The binder covered a largely helical surface of a bacterial DUF721 domain-containing protein, running from a hydrophobic patch of valines and leucines to a pair of acidic glutamates.

Target sequence: MPKPTPMKPTPVHKAVEALLRDKKYQKGLRLALIEERWAEIVGEQIAKYAHVQGLEKGRLLIQCDHDVWRATLHHTKPELLGRIEQVVGKGIVKEIFLN

Starting minibinder, 73 residues: SRDGREYRKVWRFRHRALMDLYAAAGSIEKSQQVVAKYDRKAKELAGKLESPKRRGQLKEFIDILKKIVAAAA

Here is the predicted structure of the unmutated complex.
């Protein structure tokens, strides 16, 4: 008895897969996940004064309202990268840029 | 911030719509039903969005879904 053949992708399957693999879609979803859990990543206090700006080529762009929070985040980058990895997966955010 | 919350709402909406459409993609009729469902839901969400940019992103997404299903029909 031949095994059942998997259902062939329809044109709608293929179009949806292309949208899901789109780099702009993936970037938007990853940014939304980071923003949703921002206070968990940087802490409740820092989340009030540091804001995610974007994600470009593995670089997460963060705007800090004050130099003290920028310095604090600078010294904790390894911990931040670890927490971000838990949110969006390995290899997505490779470095943090602090404005 | 309100813009950040609206941004996330639009992206969650798009993700859910794509997942539902993928699940229905074996049937053109079911795909059409999913698009009609999310067209209605997009109008409801658009009424809650303050940003014209976010409303435009939502409309553009729905138009893309309509084109996908129309091309397959």
């Amino acid at each position: 008895m031949p095994k059942p053949t998997p259902m062939k992708p329809t044109p709608v399957h293929k179009a949806v897969e292309a949208l899901l693999r789109d780099k702009k879609y993936q970037k938007g979803l990853r940014l939304a996940l980071i923003e949703e859990r921002w206070a968990e990543i940087v802490g409740e206090q820092i989340a009030k004064y540091a804001h995610v700006q974007g994600l470009e080529k593995g670089r997460l762009l963060i705007q800090c309202d004050h130099d003290v929070w920028r310095a604090t985040l600078h010294h904790t980058k390894p911990e931040l990268l670890g927490r971000i990895e838990q949110v969006v997966g390995k290899g997505i955010v490779k470095e943090i840029f602090l404005n | 911030s309100r813009d950040g919350r609206e941004y996330r709402k639009v992206w969650r909406f798009r993700h859910r719509a794509l997942m539902d459409l993928y699940a229905a993609a074996g049937s053109i009729e079911k795909s059409q039903q999913v698009v009609a469902k999310y067209d209605r839901k997009a109008k409801e969400l658009a009424g809650k969005l303050e940003s014209p940019k976010r409303r435009g992103q939502l409309k553009e997404f729905i138009d893309i879904l309509k084109k996908i299903v129309a091309a397959a029909a």

The binder's first helix supplied most of the contacts, with some help from its third. All structures and binding effects described here were inferred by computation rather than observed. Each design was compared with the parent sequence, the best one so far, and only improvements were carried forward.

The first design mutated Y to F at position 7, in the first helix, where tyrosine touched target A32 and hydrogen-bonded to the backbone of G28. The variant was predicted to perform on par with the parent sequence. Phenylalanine lay against target G28, L31 and A32, so nonpolar contact may have offset the missing hydrogen bond.

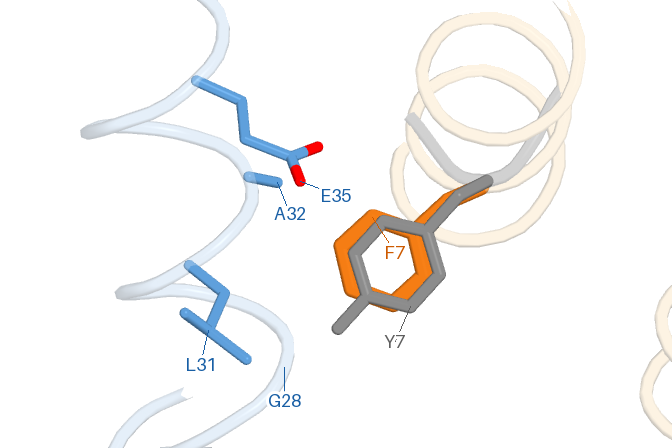
Y (gray) to F (orange) at position 7, with target G28, L31, A32 and E35 (blue). In every panel, a dashed line is a polar contact in that particular model; only those that persist from model to model count as bonds in the text.

Consider next W to T at position 11, where tryptophan rested on target Y25 and G28. The mutation helped predicted binding and was kept. Threonine met target G28, L29 and A32, perhaps letting the helices fit together better in this sequence context.

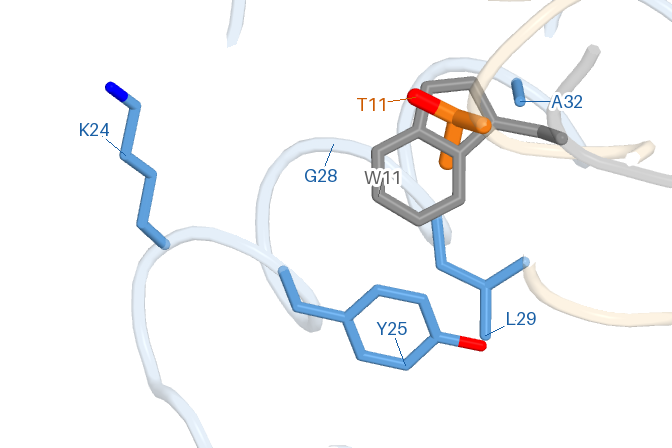
W to T at position 11, with target Y25, G28, L29 and A32.

The following design mutated H to Y at position 15, where histidine hydrogen-bonded to target Y25 and touched L29. With this change, engagement was expected to be greatly enhanced, and tyrosine joined the parent sequence. Its ring spanned target L29, A32, L33 and E36, while binder R8 gained a hydrogen bond to the backbone of target Q53. The larger ring probably filled this surface more completely.

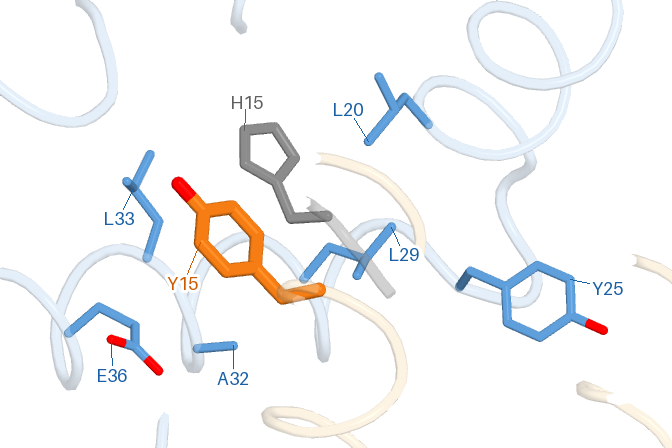
H to Y at position 15, with target Y25, L29, A32, L33 and E36.

Mutating R to D at position 8 replaced an arginine that contacted target L31, formed a salt bridge with E35 and bonded to the Q53 backbone. The computed outcome was a large loss. Aspartate only grazed target L31, G54 and L55, and was presumably too short and of unsuitable charge to replace those interactions.

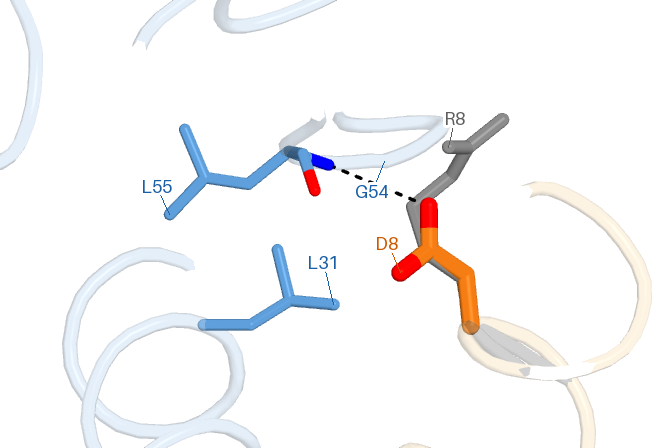
R to D at position 8, the old binder overlaid on the new pose, with target L31, G54 and L55.

Another design changed M to Q at position 19, where methionine touched target P2 and L20. In the model, this variant performed about as well as the parent sequence. Glutamine found no lasting partner, suggesting that the methionine contacts contributed little.

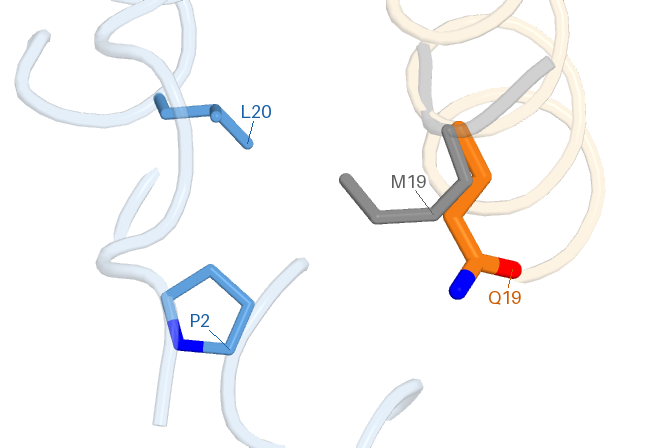
M to Q at position 19, with target P2 and L20.

Now take R to K at position 14, where arginine leaned on target Y25. The mutation badly hurt predicted binding. Lysine retained both the charge and that contact, although binder Y15 lost touch with target E36. These small differences did not explain so large an effect.

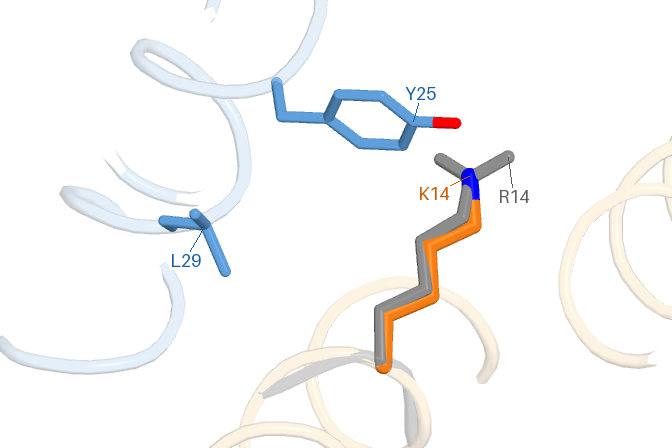
R to K at position 14, with target Y25 and L29.

With R to F at position 12, the binder exchanged an arginine that lay against target A32 and E35 and formed a salt bridge with E36. Its engagement was expected to be severely impaired. Phenylalanine still touched target A32 and E35 but could not pair with E36, implying that this acidic patch called for positive charge.

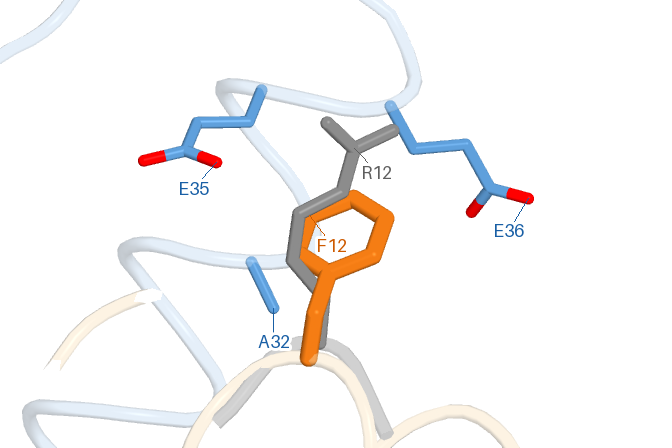
R to F at position 12, with target A32, E35 and E36.

The mutation R to A at position 8 revisited the arginine that reached target L31, E35 and Q53. Relative to the parent sequence, the predicted result was a heavy loss. Alanine scarcely reached those residues. Since a neutral replacement also fared poorly, charge repulsion alone probably did not account for the aspartate result.

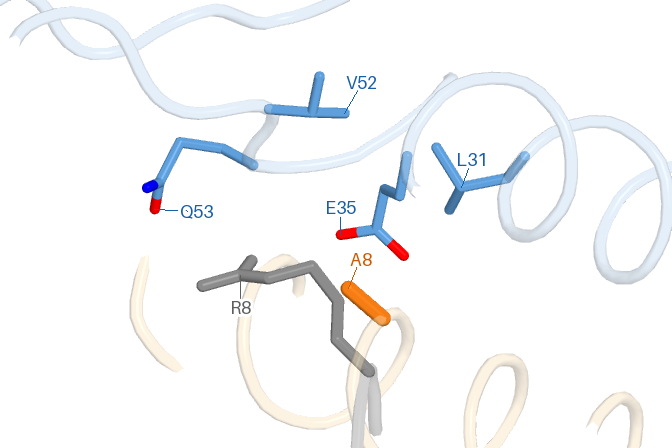
R to A at position 8, with target L31, E35, V52 and Q53.

Next came Y to I at position 15, where tyrosine covered target L29, A32, L33 and E36. This variant was predicted to perform far worse than the parent sequence. Isoleucine contacted target Y25, G28, L29 and A32, and the salt bridges from binder R8 and R12 were lost or rearranged. Like histidine, it apparently lacked the reach to cover target L33 and E36.

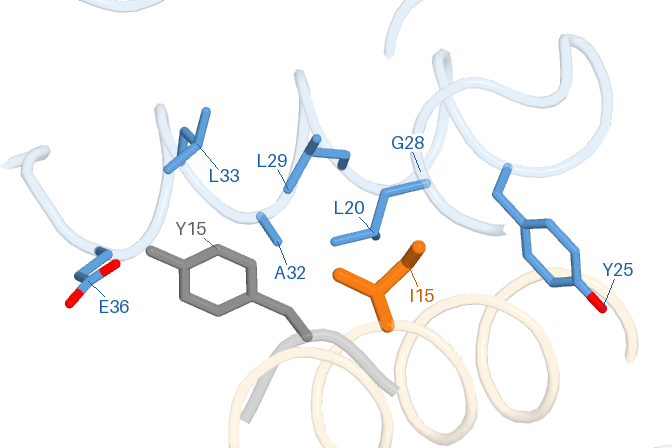
Y to I at position 15, with target Y25, G28, L29, A32, L33 and E36.

Turn to E to D at position 60, in the third helix, where glutamate formed a salt bridge with target K24. Predicted binding hardly changed. The shorter aspartate made no persistent contact, suggesting that the bridge was dispensable, as ion pairs exposed to water often are.

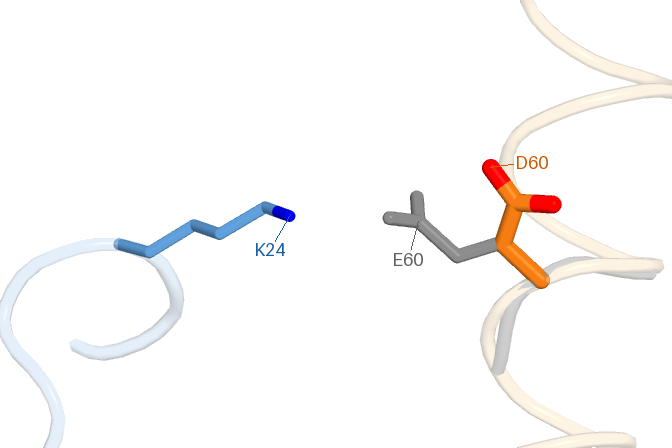
E to D at position 60, with target K24.

A further design mutated M to F at position 19, replacing the methionine beside target P2 and L20. With phenylalanine there, engagement was expected to be impaired. The ring held no stable contact, and binder R12 switched its salt bridge from target E36 to E35. Glutamine had done much the same without penalty, so the cause remained unclear.

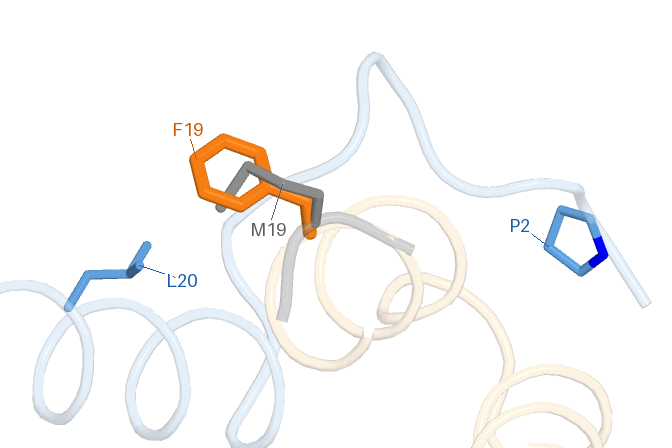
M to F at position 19, with target P2 and L20.

Changing I to L at position 64 altered a third-helix residue that touched target L19. The computed outcome was a wash. Leucine kept that contact and added target Y25, consistent with a site that accepted either hydrophobic shape.

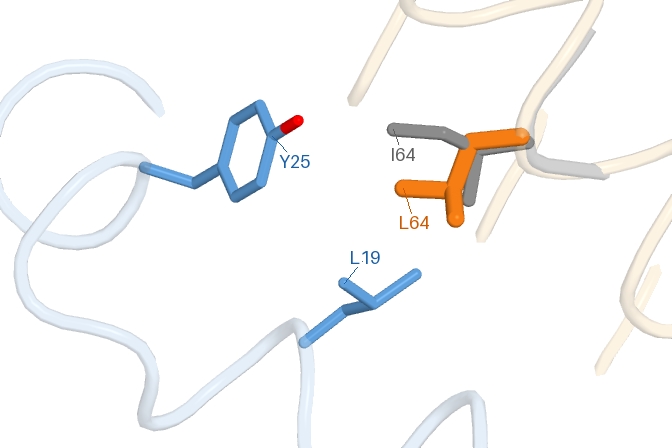
I to L at position 64, with target L19 and Y25.

The next design mutated T to I at position 11, where threonine now sat against target G28. Its modelled binding fell far below that of the parent sequence. Isoleucine met target L29 and A32 instead, and binder R8 lost its hold on target Q53. The bulkier branched side chain may have shifted the helix.

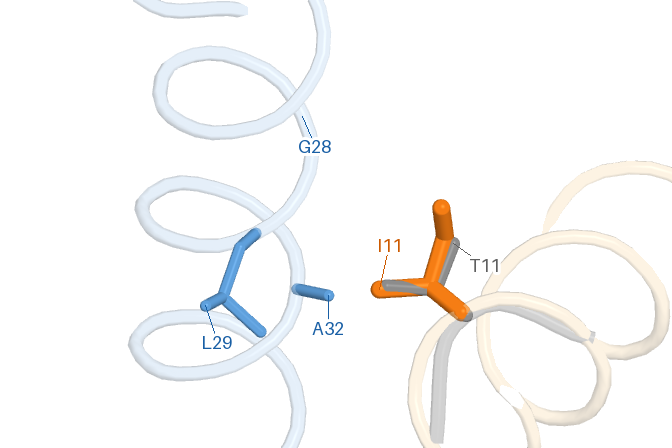
T to I at position 11, the old binder overlaid on the new pose, with target G28, L29 and A32.

Consider R to P at position 12, where arginine contacted target A32 and E35 and paired with E36. The mutation sharply weakened predicted binding. Proline merely brushed target E35, and binder R8 lost its salt bridge too. Like phenylalanine, proline removed the charge, and it may also have distorted the helix.

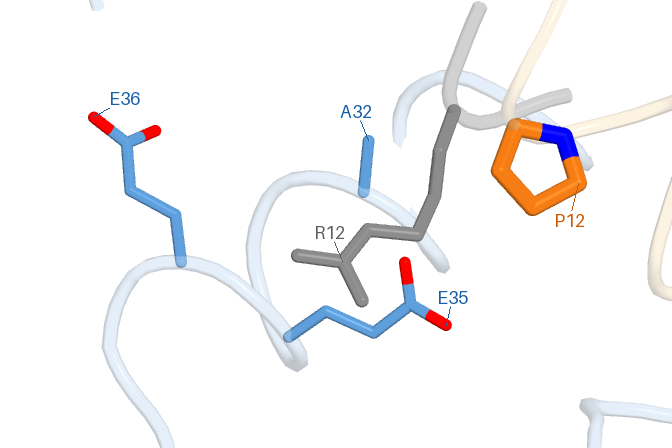
R to P at position 12, with target A32, E35 and E36.

One design combined R to K at position 14 with Y to H at position 15. The arginine had touched target Y25, and the tyrosine target L29, A32, L33 and E36. With both mutations, engagement was expected to be greatly impaired. Lysine only skimmed target Y25, while histidine hydrogen-bonded to it and touched L29. Each residue had been unfavorable separately, so both probably contributed.

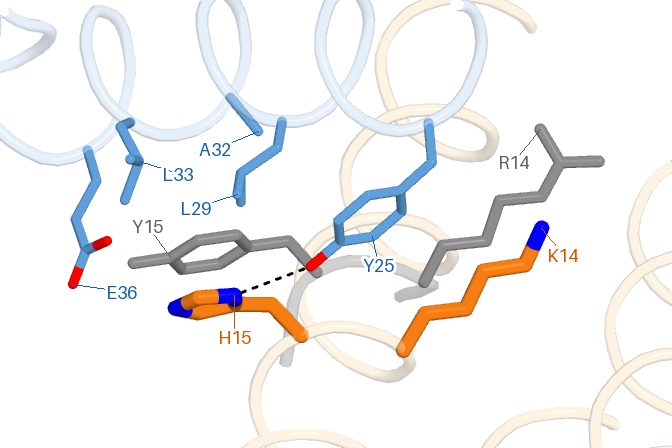
R to K at position 14 and Y to H at position 15, with target Y25, L29, A32, L33 and E36.

Another combined T to W at position 11 with F to L at position 13. The threonine had touched target G28, whereas the phenylalanine had no regular target partner. The predicted outcome was a gain, and both mutations were kept. Tryptophan covered target Y25, G28 and L29, leucine stayed off the interface, and binder R12 added a salt bridge to target E35. Tryptophan may have fitted better once binder Y15 was present, but neither mutation could be credited alone.

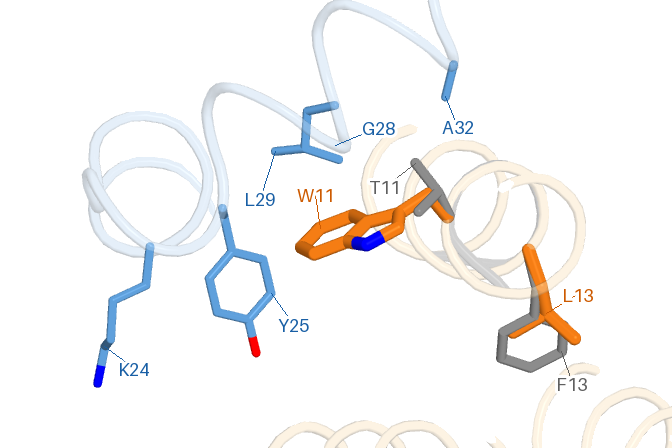
T to W at position 11 and F to L at position 13, with target Y25, G28, L29 and A32.

Then came Y to F at position 22, where tyrosine lay over target H13, V16 and E17 and hydrogen-bonded to E17 and the P4 backbone. The variant was predicted to perform about as well as the new parent sequence. Phenylalanine kept the ring contacts and added target K3 and P6, suggesting that the hydroxyl was optional.

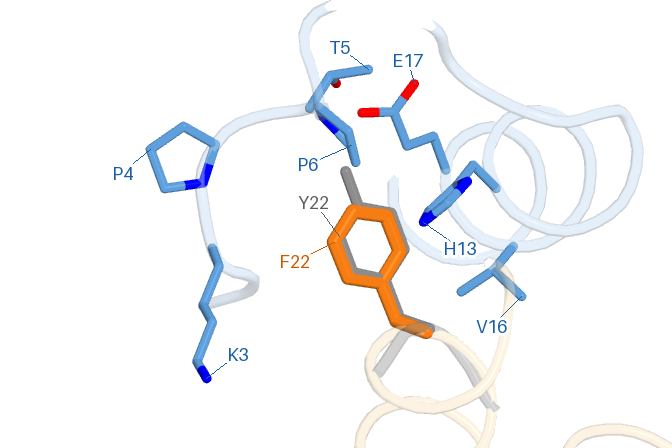
Y to F at position 22, with target K3, P4, P6, H13, V16 and E17.

Take A to Y at position 72, where a third-helix alanine made only glancing contact with target P11 and V12. The mutation left predicted binding essentially unchanged. Tyrosine settled against both residues, but added contact at this edge seemed to count for little.

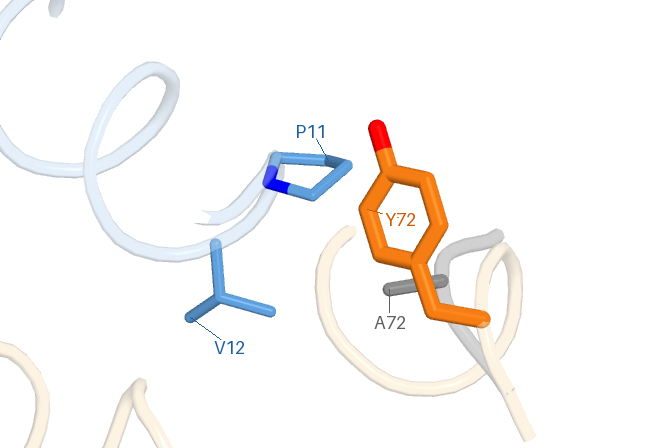
A to Y at position 72, with target P11 and V12.

Mutating W to F at position 11 replaced the tryptophan spread over target Y25, G28 and L29. With this change, engagement was expected to be severely impaired. Phenylalanine retained only target G28, and binder R12 lost its packing and its salt bridge to target E36. The smaller ring perhaps seated the helix differently, although threonine's earlier gain argued against a simple size rule.

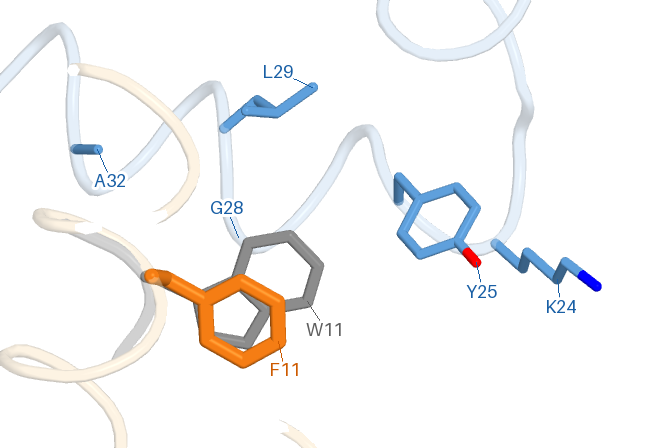
W to F at position 11, with target Y25, G28, L29 and A32.

The best design overall differed from the start only by F to L at position 13 and H to Y at position 15, since position 11 had returned to tryptophan. It was predicted to bind far better than the starting binder, and its interface was modelled with confidence.

Final sequence: SRDGREYRKVWRLRYRALMDLYAAAGSIEKSQQVVAKYDRKAKELAGKLESPKRRGQLKEFIDILKKIVAAAA

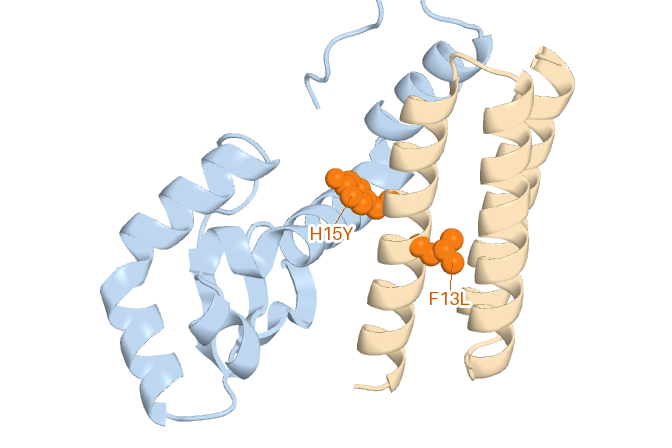
The final complex, with the target pale blue, the binder pale orange and the mutated binder side chains L13 and Y15 as orange spheres.

Taken together, the predictions favored a first helix with tyrosine at position 15, lying across target L29, A32 and L33, and arginines at positions 8 and 12, engaging target E35, E36 and the strand backbone at V52 and Q53. They also preferred arginine to lysine at position 14. Position 11 depended on context: tryptophan served best alongside binder L13 and Y15, threonine was workable, and isoleucine and phenylalanine were costly. Binder L18, L21, A25 and I68, which were never varied, covered the hydrophobic patch around target V12 and V16, together with either tyrosine or phenylalanine at position 22.

Binder positions 7, 60, 64 and 72 tolerated the mutations tried, and position 19 accepted glutamine but not phenylalanine. The predictions weighed most heavily against replacing the arginines at positions 8, 12 and 14, shortening the side chain at position 15, or treating hydrophobic residues at position 11 as interchangeable.